Designing a minibinder against a bacterial cytochrome c

The site on this bacterial cytochrome c poses a problem of mixed chemistry. Its helices and loops expose nonpolar side chains, among them methionine, alanine and valine, interspersed with positively charged lysine and arginine. A binder has to cover the nonpolar surface while leaving the charges access to water or to a suitable partner.

The target sequence is: MYKKIMMLTLFGLATTAVLAHSGVKNEDVMKRMKLMSAMAENTKVLGQMNKQQIPFDADLASAALRKISELSTATPDAFKSEAMDPKSKASLSIWEEFDEFTEISNKLATDASTAAASISNIEDIRPALMKTVAGCKACHSKYRN

The starting design, a helical minibinder of 67 residues, is: DEEAKKIAKEIMEEAGSDNPYVFEVAYQSIAYDGEDEAAEAYLNGEMSAEEALEKLEESFFEGMKLF

Predicted starting complex, target first:
């Protein structure tokens, strides 16, 4: 009786362990998805300033662009593992064309860093934001399903 | 692609917006993030152009997180 209940509990724990096991594979996927979430958050700040939904703030914009640069620099390492998860839309072509994928990430990092150093007024936001969104497009059009 | 660009331009024109960022994220959301709901709601007359642009931008950022 208790062994059968323990098996059902163990099966429930095995289900939890499968999620924790998927968590190990998901940890690599989670790392890159968390990286992309942080990228989105910082890009949204620039978008909000561009739309005048929040006031222009040169320090905030520069910090957002520096963070985008850091995250873009970290992107190739975060994608080194060919881990996949049903929730991820990453294309296998990333690893077939990893050098090109890396070049796109590094270009975005350079562009964001350059923009961060030059933000001084609200009119600097649009060119910085458009370069950032162009970098997003370069990856998303080729490497996301 | 051309259909996504056409839809995004139509929504921009009706909203009276010429902001290139707003156009670009709406376009990418339709073209690469598979955002059908906001575009369809606009086309069906169920959502204003202004609201559709905001939803498309939101979907762009949510889609970015799925990479």
């Amino acid at each position: 009786m208790y062994k059968k209940i323990m098996m059902l509990t163990l099966f429930g724990l095995a289900t939890t362990a499968v999620l924790a096991h998927s968590g190990v594979k998901n940890e690599d996927v989670m790392k890159r998805m968390k990286l992309m979430s942080a990228m989105a958050e910082n890009t949204k700040v620039l978008g909000q300033m561009n739309k005048q939904q929040i006031p222009f703030d040169a320090d905030l914009a520069s910090a957002a662009l520096r963070k985008i640069s850091e995250l873009s620099t970290a992107t190739p390492d975060a994608f080194k593992s060919e881990a996949m998860d049903p929730k991820s839309k990453a294309s296998l072509s990333i690893w077939e064309e990893f050098d090109e994928f890396t070049e796109i990430s590094n270009k975005l990092a350079t562009d964001a860093s350059t923009a961060a150093a030059s933000i001084s007024n609200i009119e600097d936001i649009r060119p910085a934001l458009m370069k950032t969104v162009a970098g997003c497009k370069a990856c998303h059009s080729k490497y996301r399903n | 692609d051309e259909e996504a660009k056409k839809i995004a331009k139509e929504i921009m024109e009706e909203a009276g917006s010429d902001n290139p960022y707003v156009f670009e994220v709406a376009y990418q959301s339709i073209a690469y993030d598979g955002e059908d709901e906001a575009a369809e709601a606009y086309l069906n007359g169920e959502m204003s152009a202004e609201e559709a642009l905001e939803k498309l931008e939101e979907s762009f950022f949510e889609g970015m997180k799925l990479f």

All structures and outcomes here come from computational prediction, and none has been measured in an experiment. Each candidate carries one edit to the binder and is compared with the parent, the best design up to that point.

The first candidate carries Asn19→Asp, in the loop before the binder's second helix, where the asparagine hydrogen bonds to the target's Asn50. It scores about level with the parent, which stays in place. Aspartate keeps the hydrogen bond and adds a salt bridge to the target's Arg126, but the binder's Tyr21 and Val22 lose contact with the target's Lys51. The gain and the losses may cancel.

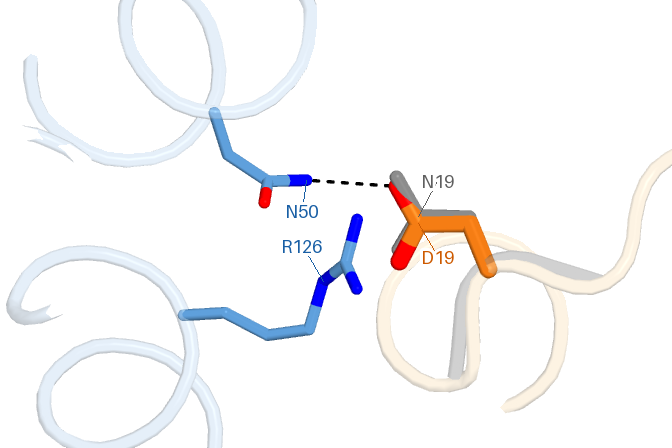
Asn19→Asp near the target's Asn50 and Arg126, with the old binder laid onto the new pose, the old side chain in gray, the new one in orange and target residues in blue. The close-ups each come from a single predicted structure, whose polar contacts are dashed; the text goes by what most predictions agree on, which may be fewer bonds.

Asp33→Phe, in the second helix, replaces an aspartate that forms a salt bridge with the target's Arg144. This candidate is predicted to bind better and becomes the parent. The ring lies against both His140 and Arg144 of the target, although the binder's Leu66 stops packing against the target's Lys89. Histidine and arginine both have flat groups that suit an aromatic neighbor, and covering them is probably worth more than an ion pair that competes with water.

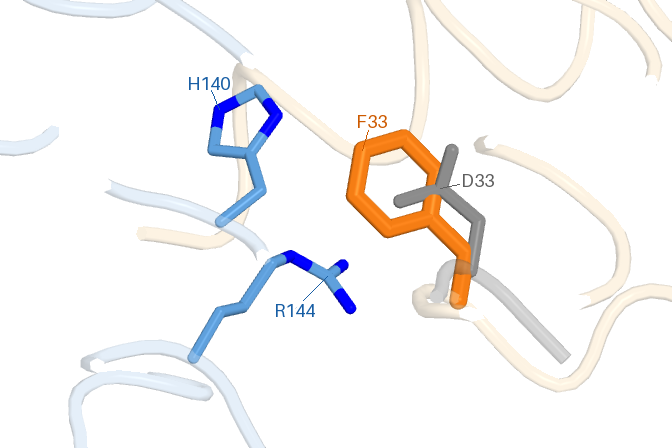
Asp33→Phe beside the target's His140 and Arg144.

One position earlier, Tyr32 rests against the target's Lys137 and Ser141. With Tyr32→Lys, the design scores below the parent, and the tyrosine is kept. The new lysine touches Ser141 but not Lys137. The likely cost is the loss of a broad ring against the hydrocarbon stem of Lys137, perhaps compounded by placing like charges near each other.

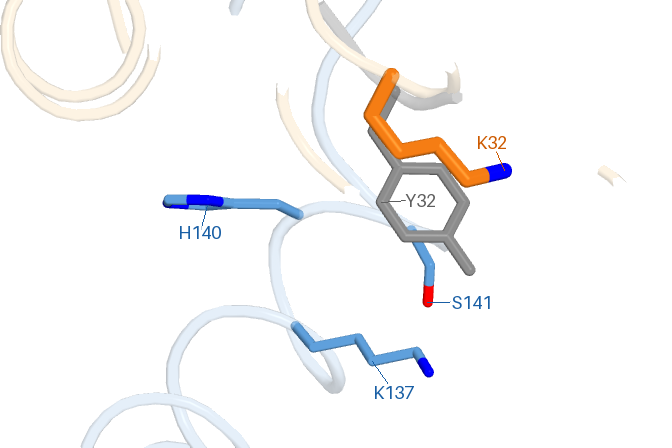
Tyr32→Lys with the target's Lys137, His140 and Ser141.

Gln28→Lys alters a residue of the same helix that hydrogen bonds to the backbone of the target's Val133 and packs against its Lys137. The candidate is predicted to bind far worse and is set aside. The model cannot place it on the target with confidence, so its contacts are unknown. One plausible explanation is that a positive charge is hard to accommodate in the interface so close to Lys137.

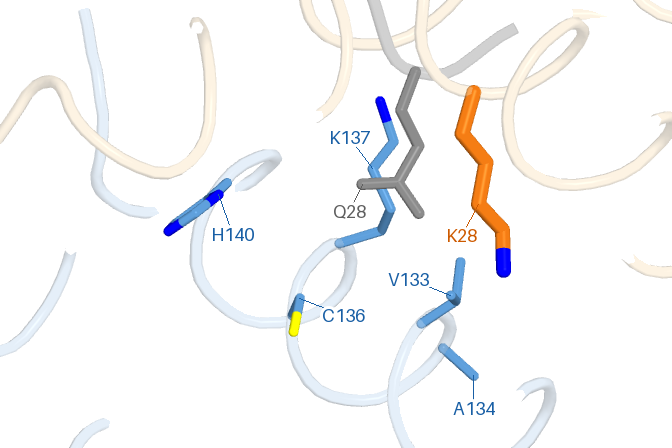
Gln28→Lys with the target's Val133, Ala134, Cys136, Lys137 and His140.

Phe33→Glu exchanges the ring lying on the target's His140 and Arg144 for an acid. Predicted binding is worse, so phenylalanine stays. Glutamate restores a salt bridge to Arg144, and the binder's Leu66 again packs against the target's Lys89, but position 33 no longer touches His140. Both acids tried here pair with the arginine and both score below the ring, which suggests that covering this patch matters more than matching its charge.

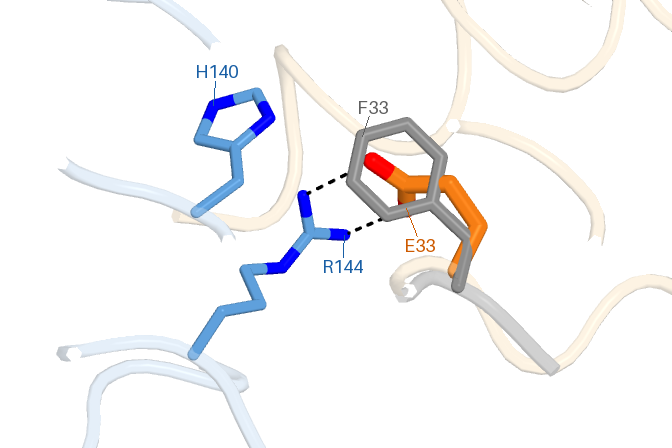
Phe33→Glu beside the target's His140 and Arg144.

In the binder's fourth helix, Glu57 forms a salt bridge with the target's Lys51. The candidate with Glu57→Val scores far below the parent and is dropped. Valine makes no lasting contact with the target. It is short, uncharged and less suited to a helix than glutamate, so the decline probably reflects the lost ion pair, possibly along with a less stable helix.

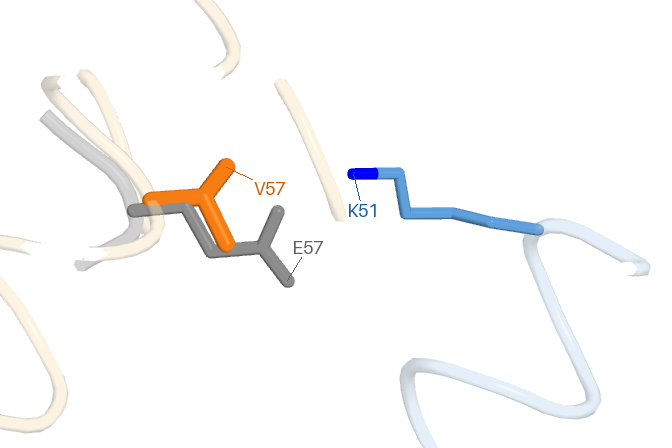
Glu57→Val near the target's Lys51.

Gln28→Met revisits the glutamine that bonds to the backbone of the target's Val133 and leans on its Lys137. The design is predicted to bind better, and it takes over as parent. Methionine gives up the hydrogen bond but packs against the target's Cys136 as well as Lys137, while the binder's Glu24 loses its contact with Val133. A flexible, uncharged, nonpolar chain appears to fit this space better than either an amide or a lysine.

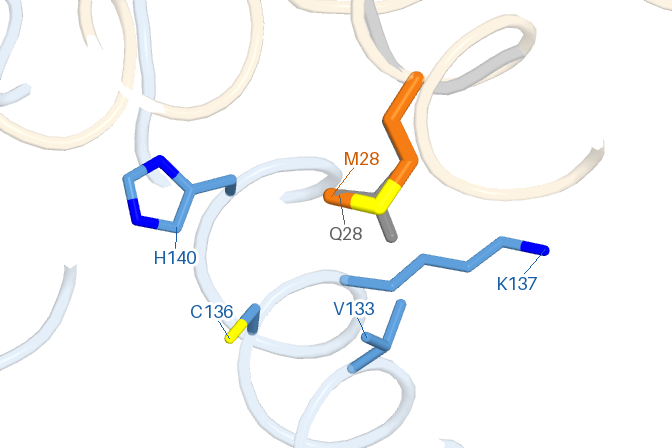
Gln28→Met with the target's Val133, Cys136, Lys137 and His140, the old binder laid onto the new pose.

Pro20→Ser acts at the start of the second helix, where proline sits against the target's Arg126 and Met130. The result is far below the parent in score, and proline is retained. Serine touches only Met130. The binder's Tyr21 and Val22 also come away from the target's Lys51, though its Tyr32 gains a backbone hydrogen bond to the target's Arg144. Proline probably supplies both a nonpolar surface and a rigid start to the helix, and serine offers less of each.

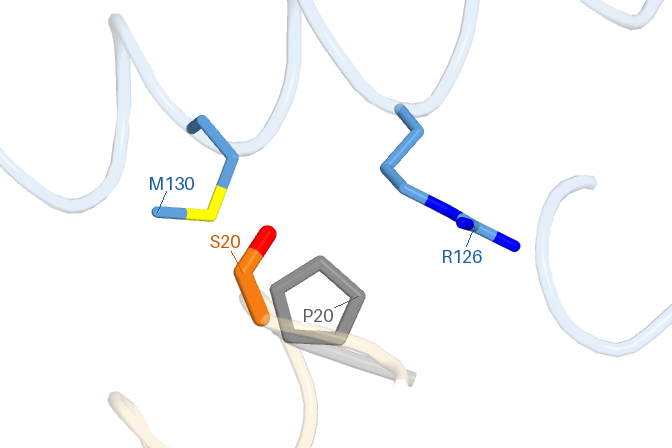
Pro20→Ser with the target's Arg126 and Met130.

Asn19→Asp is now tried on the parent containing Met28 and Phe33, where the asparagine still hydrogen bonds to the target's Asn50. Predicted binding is about unchanged, and the edit is not adopted. Aspartate again keeps that bond and pairs with the target's Arg126, and the binder's Tyr32 gains a backbone hydrogen bond to the target's Arg144. Against this, the binder's Tyr21, Val22 and Glu57 all stop packing on the target's Lys51. In both settings, the added salt bridge seems to be offset by looser packing nearby.

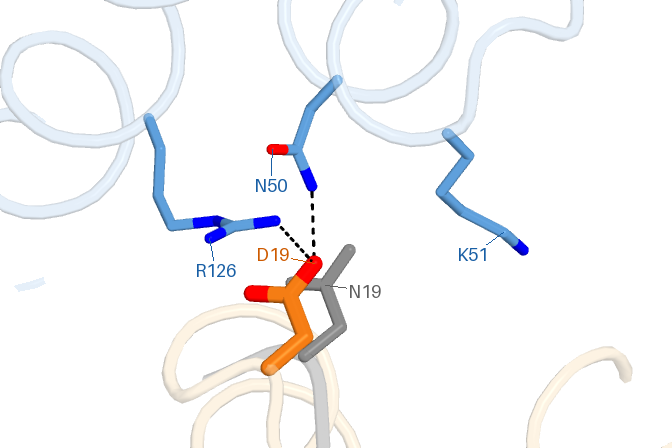
Asn19→Asp with the target's Asn50, Lys51 and Arg126.

Met28→Trp puts a much larger side chain where methionine meets the target's Cys136 and Lys137. This candidate scores below the parent, so methionine remains. Tryptophan touches Lys137 and Ser141 but misses Cys136. Packing is also lost between the binder's Tyr32, Phe33 and Met64 and the target's Lys137, His140 and Met39, respectively. The binder's Glu54 gains polar contacts with the target's Lys51 and Gln53, while its Lys65 comes close to the like charge of the target's Lys44. The rigid indole is probably too bulky for the space and disturbs its neighbors.

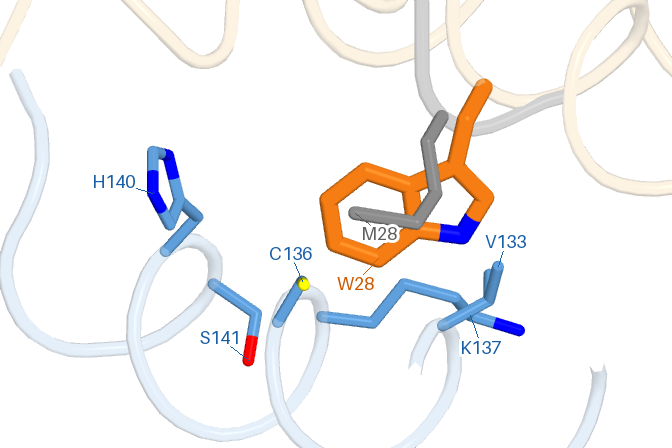
Met28→Trp with the target's Val133, Cys136, Lys137, His140 and Ser141.

Phe61→Tyr adds a hydroxyl to a ring in the fourth helix that covers the target's Ala40, Thr43 and Lys44. The two designs score about the same, and the parent is kept. Tyrosine stays on Thr43 and Lys44 but leaves Ala40. Elsewhere, the binder's Glu24 regains the target's Val133, its Tyr32 makes a backbone hydrogen bond to the target's Arg144, and its Tyr21 slips off the target's Lys51. Either ring seems to serve, with no evident benefit from the hydroxyl.

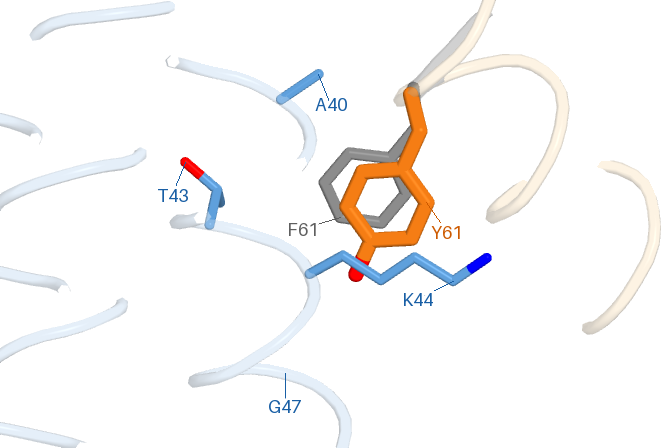
Phe61→Tyr with the target's Ala40, Thr43, Lys44 and Gly47.

Glu37→Tyr changes a residue of the third helix that has no consistent contact with the target. Predicted binding hardly moves, and the parent stands. The tyrosine finds no stable partner either, which is presumably why the ring adds nothing.

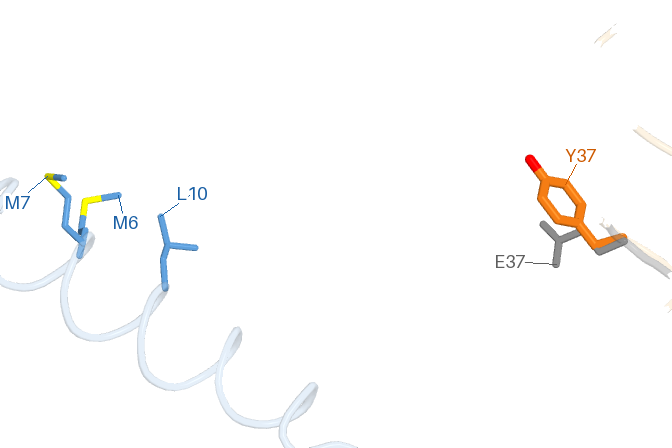
Glu37→Tyr with the target's Met6, Met7 and Leu10.

Ala38→Gly removes the methyl group from the next residue, which also lies clear of the target. The candidate scores on a par with the parent and is not carried forward. Glycine makes no contact of its own, and a new salt bridge between the binder's Glu54 and the target's Lys51 brings no apparent advantage.

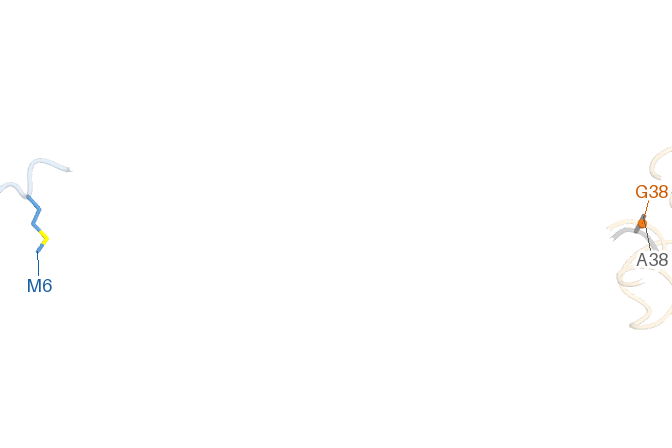
Ala38→Gly with the target's Met6.

Asp36→Lys reverses a charge in the same helix, at another residue without a persistent target contact. This design scores above the parent and replaces it. The lysine does not engage the target either, so the contacts do not explain the gain. It might ease repulsion among the binder's own acids, since Glu35 and Glu37 flank it, but that is conjecture.

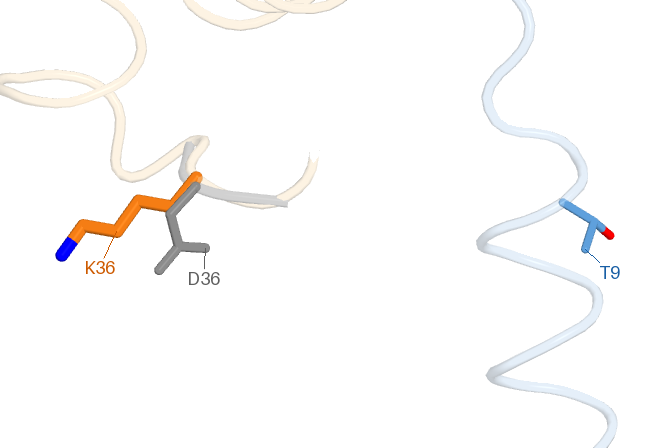
Asp36→Lys with the target's Thr9.

Glu62→Pro falls within the fourth helix, at a glutamate that makes no regular contact with the target. The candidate is predicted to bind far worse and is discarded. No reliable pose emerges for it. Proline cannot donate a backbone hydrogen bond and tends to kink a helix, so it probably disrupts the segment that presents the binder's Phe61, Met64 and Phe67.

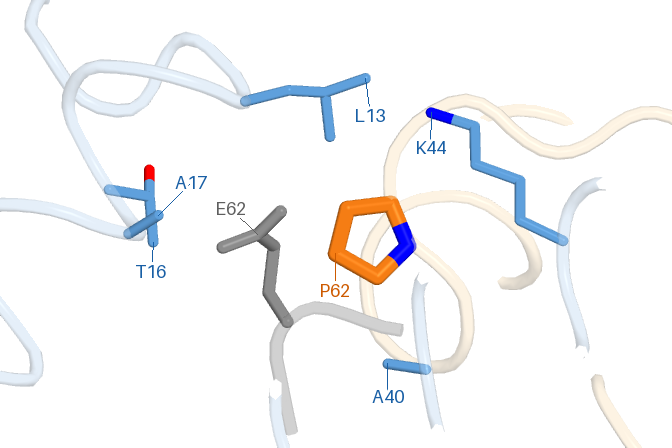
Glu62→Pro laid onto the earlier design's pose, with the target's Leu13, Thr16, Ala17, Ala40 and Lys44.

Phe67→Ser edits the binder's C-terminal residue, whose ring is surrounded by the target's Met36, Phe79, Ala90, Ile94, Phe101, His140, Tyr143 and Arg144, and whose backbone hydrogen bonds to the target's Ser88. The design scores far below the parent, and phenylalanine stays. Serine keeps the backbone bond and adds hydrogen bonds to His140 and Arg144, and the binder's Met64 now touches His140. Of the ring's packing, however, only the contact with Met36 survives. The new polar bonds apparently cannot make up for emptying a largely nonpolar pocket.

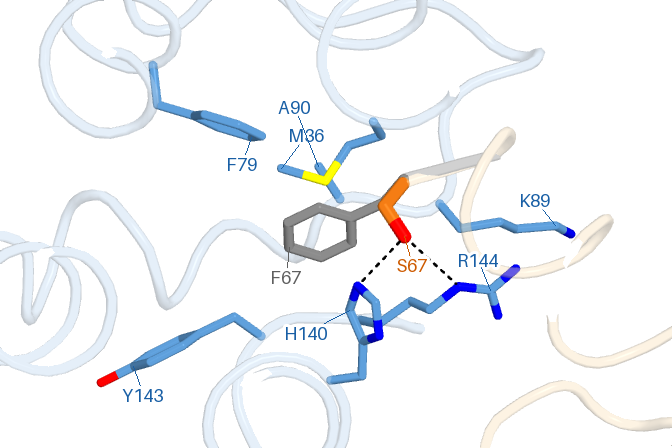
Phe67→Ser with the target's Met36, Phe79, Lys89, Ala90, His140, Tyr143 and Arg144.

The best design overall combines Asp33→Phe, Gln28→Met and Asp36→Lys. It is predicted to bind far better than the starting design, and its interface is modelled with confidence.

Its sequence is: DEEAKKIAKEIMEEAGSDNPYVFEVAYMSIAYFGEKEAAEAYLNGEMSAEEALEKLEESFFEGMKLF

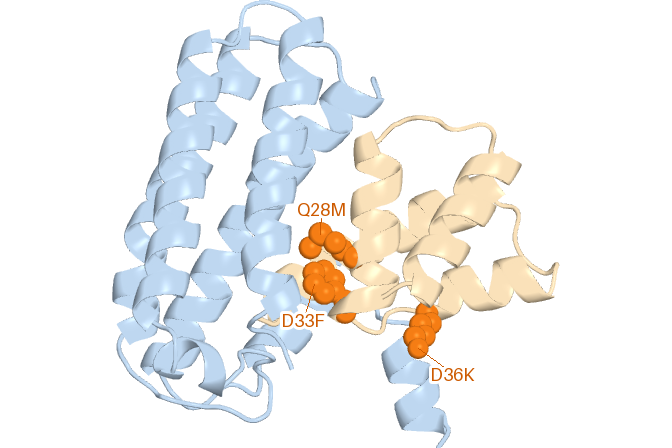
The whole final complex, with the target in pale blue, the binder in pale orange and the side chains that differ from the start as orange spheres.

The predictions favor a binder that meets this target with well-fitted nonpolar and aromatic side chains on its second and fourth helices and its C-terminus. They favor phenylalanine at binder position 67 for the pocket around the target's Phe79, Ile94 and Tyr143, and at position 33 for the target's His140 and Arg144. Position 28 does best with flexible methionine against the target's Cys136 and Lys137, position 32 with tyrosine over Lys137 and Ser141, and position 20 with proline against Arg126 and Met130. Position 61 accepts phenylalanine or tyrosine. The binder's Tyr21 and Met64 also pack at the modelled interface, though neither is tested by an edit.

Charge is favored selectively: the binder's Glu57 is worth keeping opposite the target's Lys51, and lysine at position 36 helps without an evident contact, whereas an acid at position 19 brings no net gain. The predictions argue against lysine at binder positions 28 and 32, tryptophan at 28, acids at 33, proline at 62 within the helix, and a small polar residue in place of Pro20 or Phe67.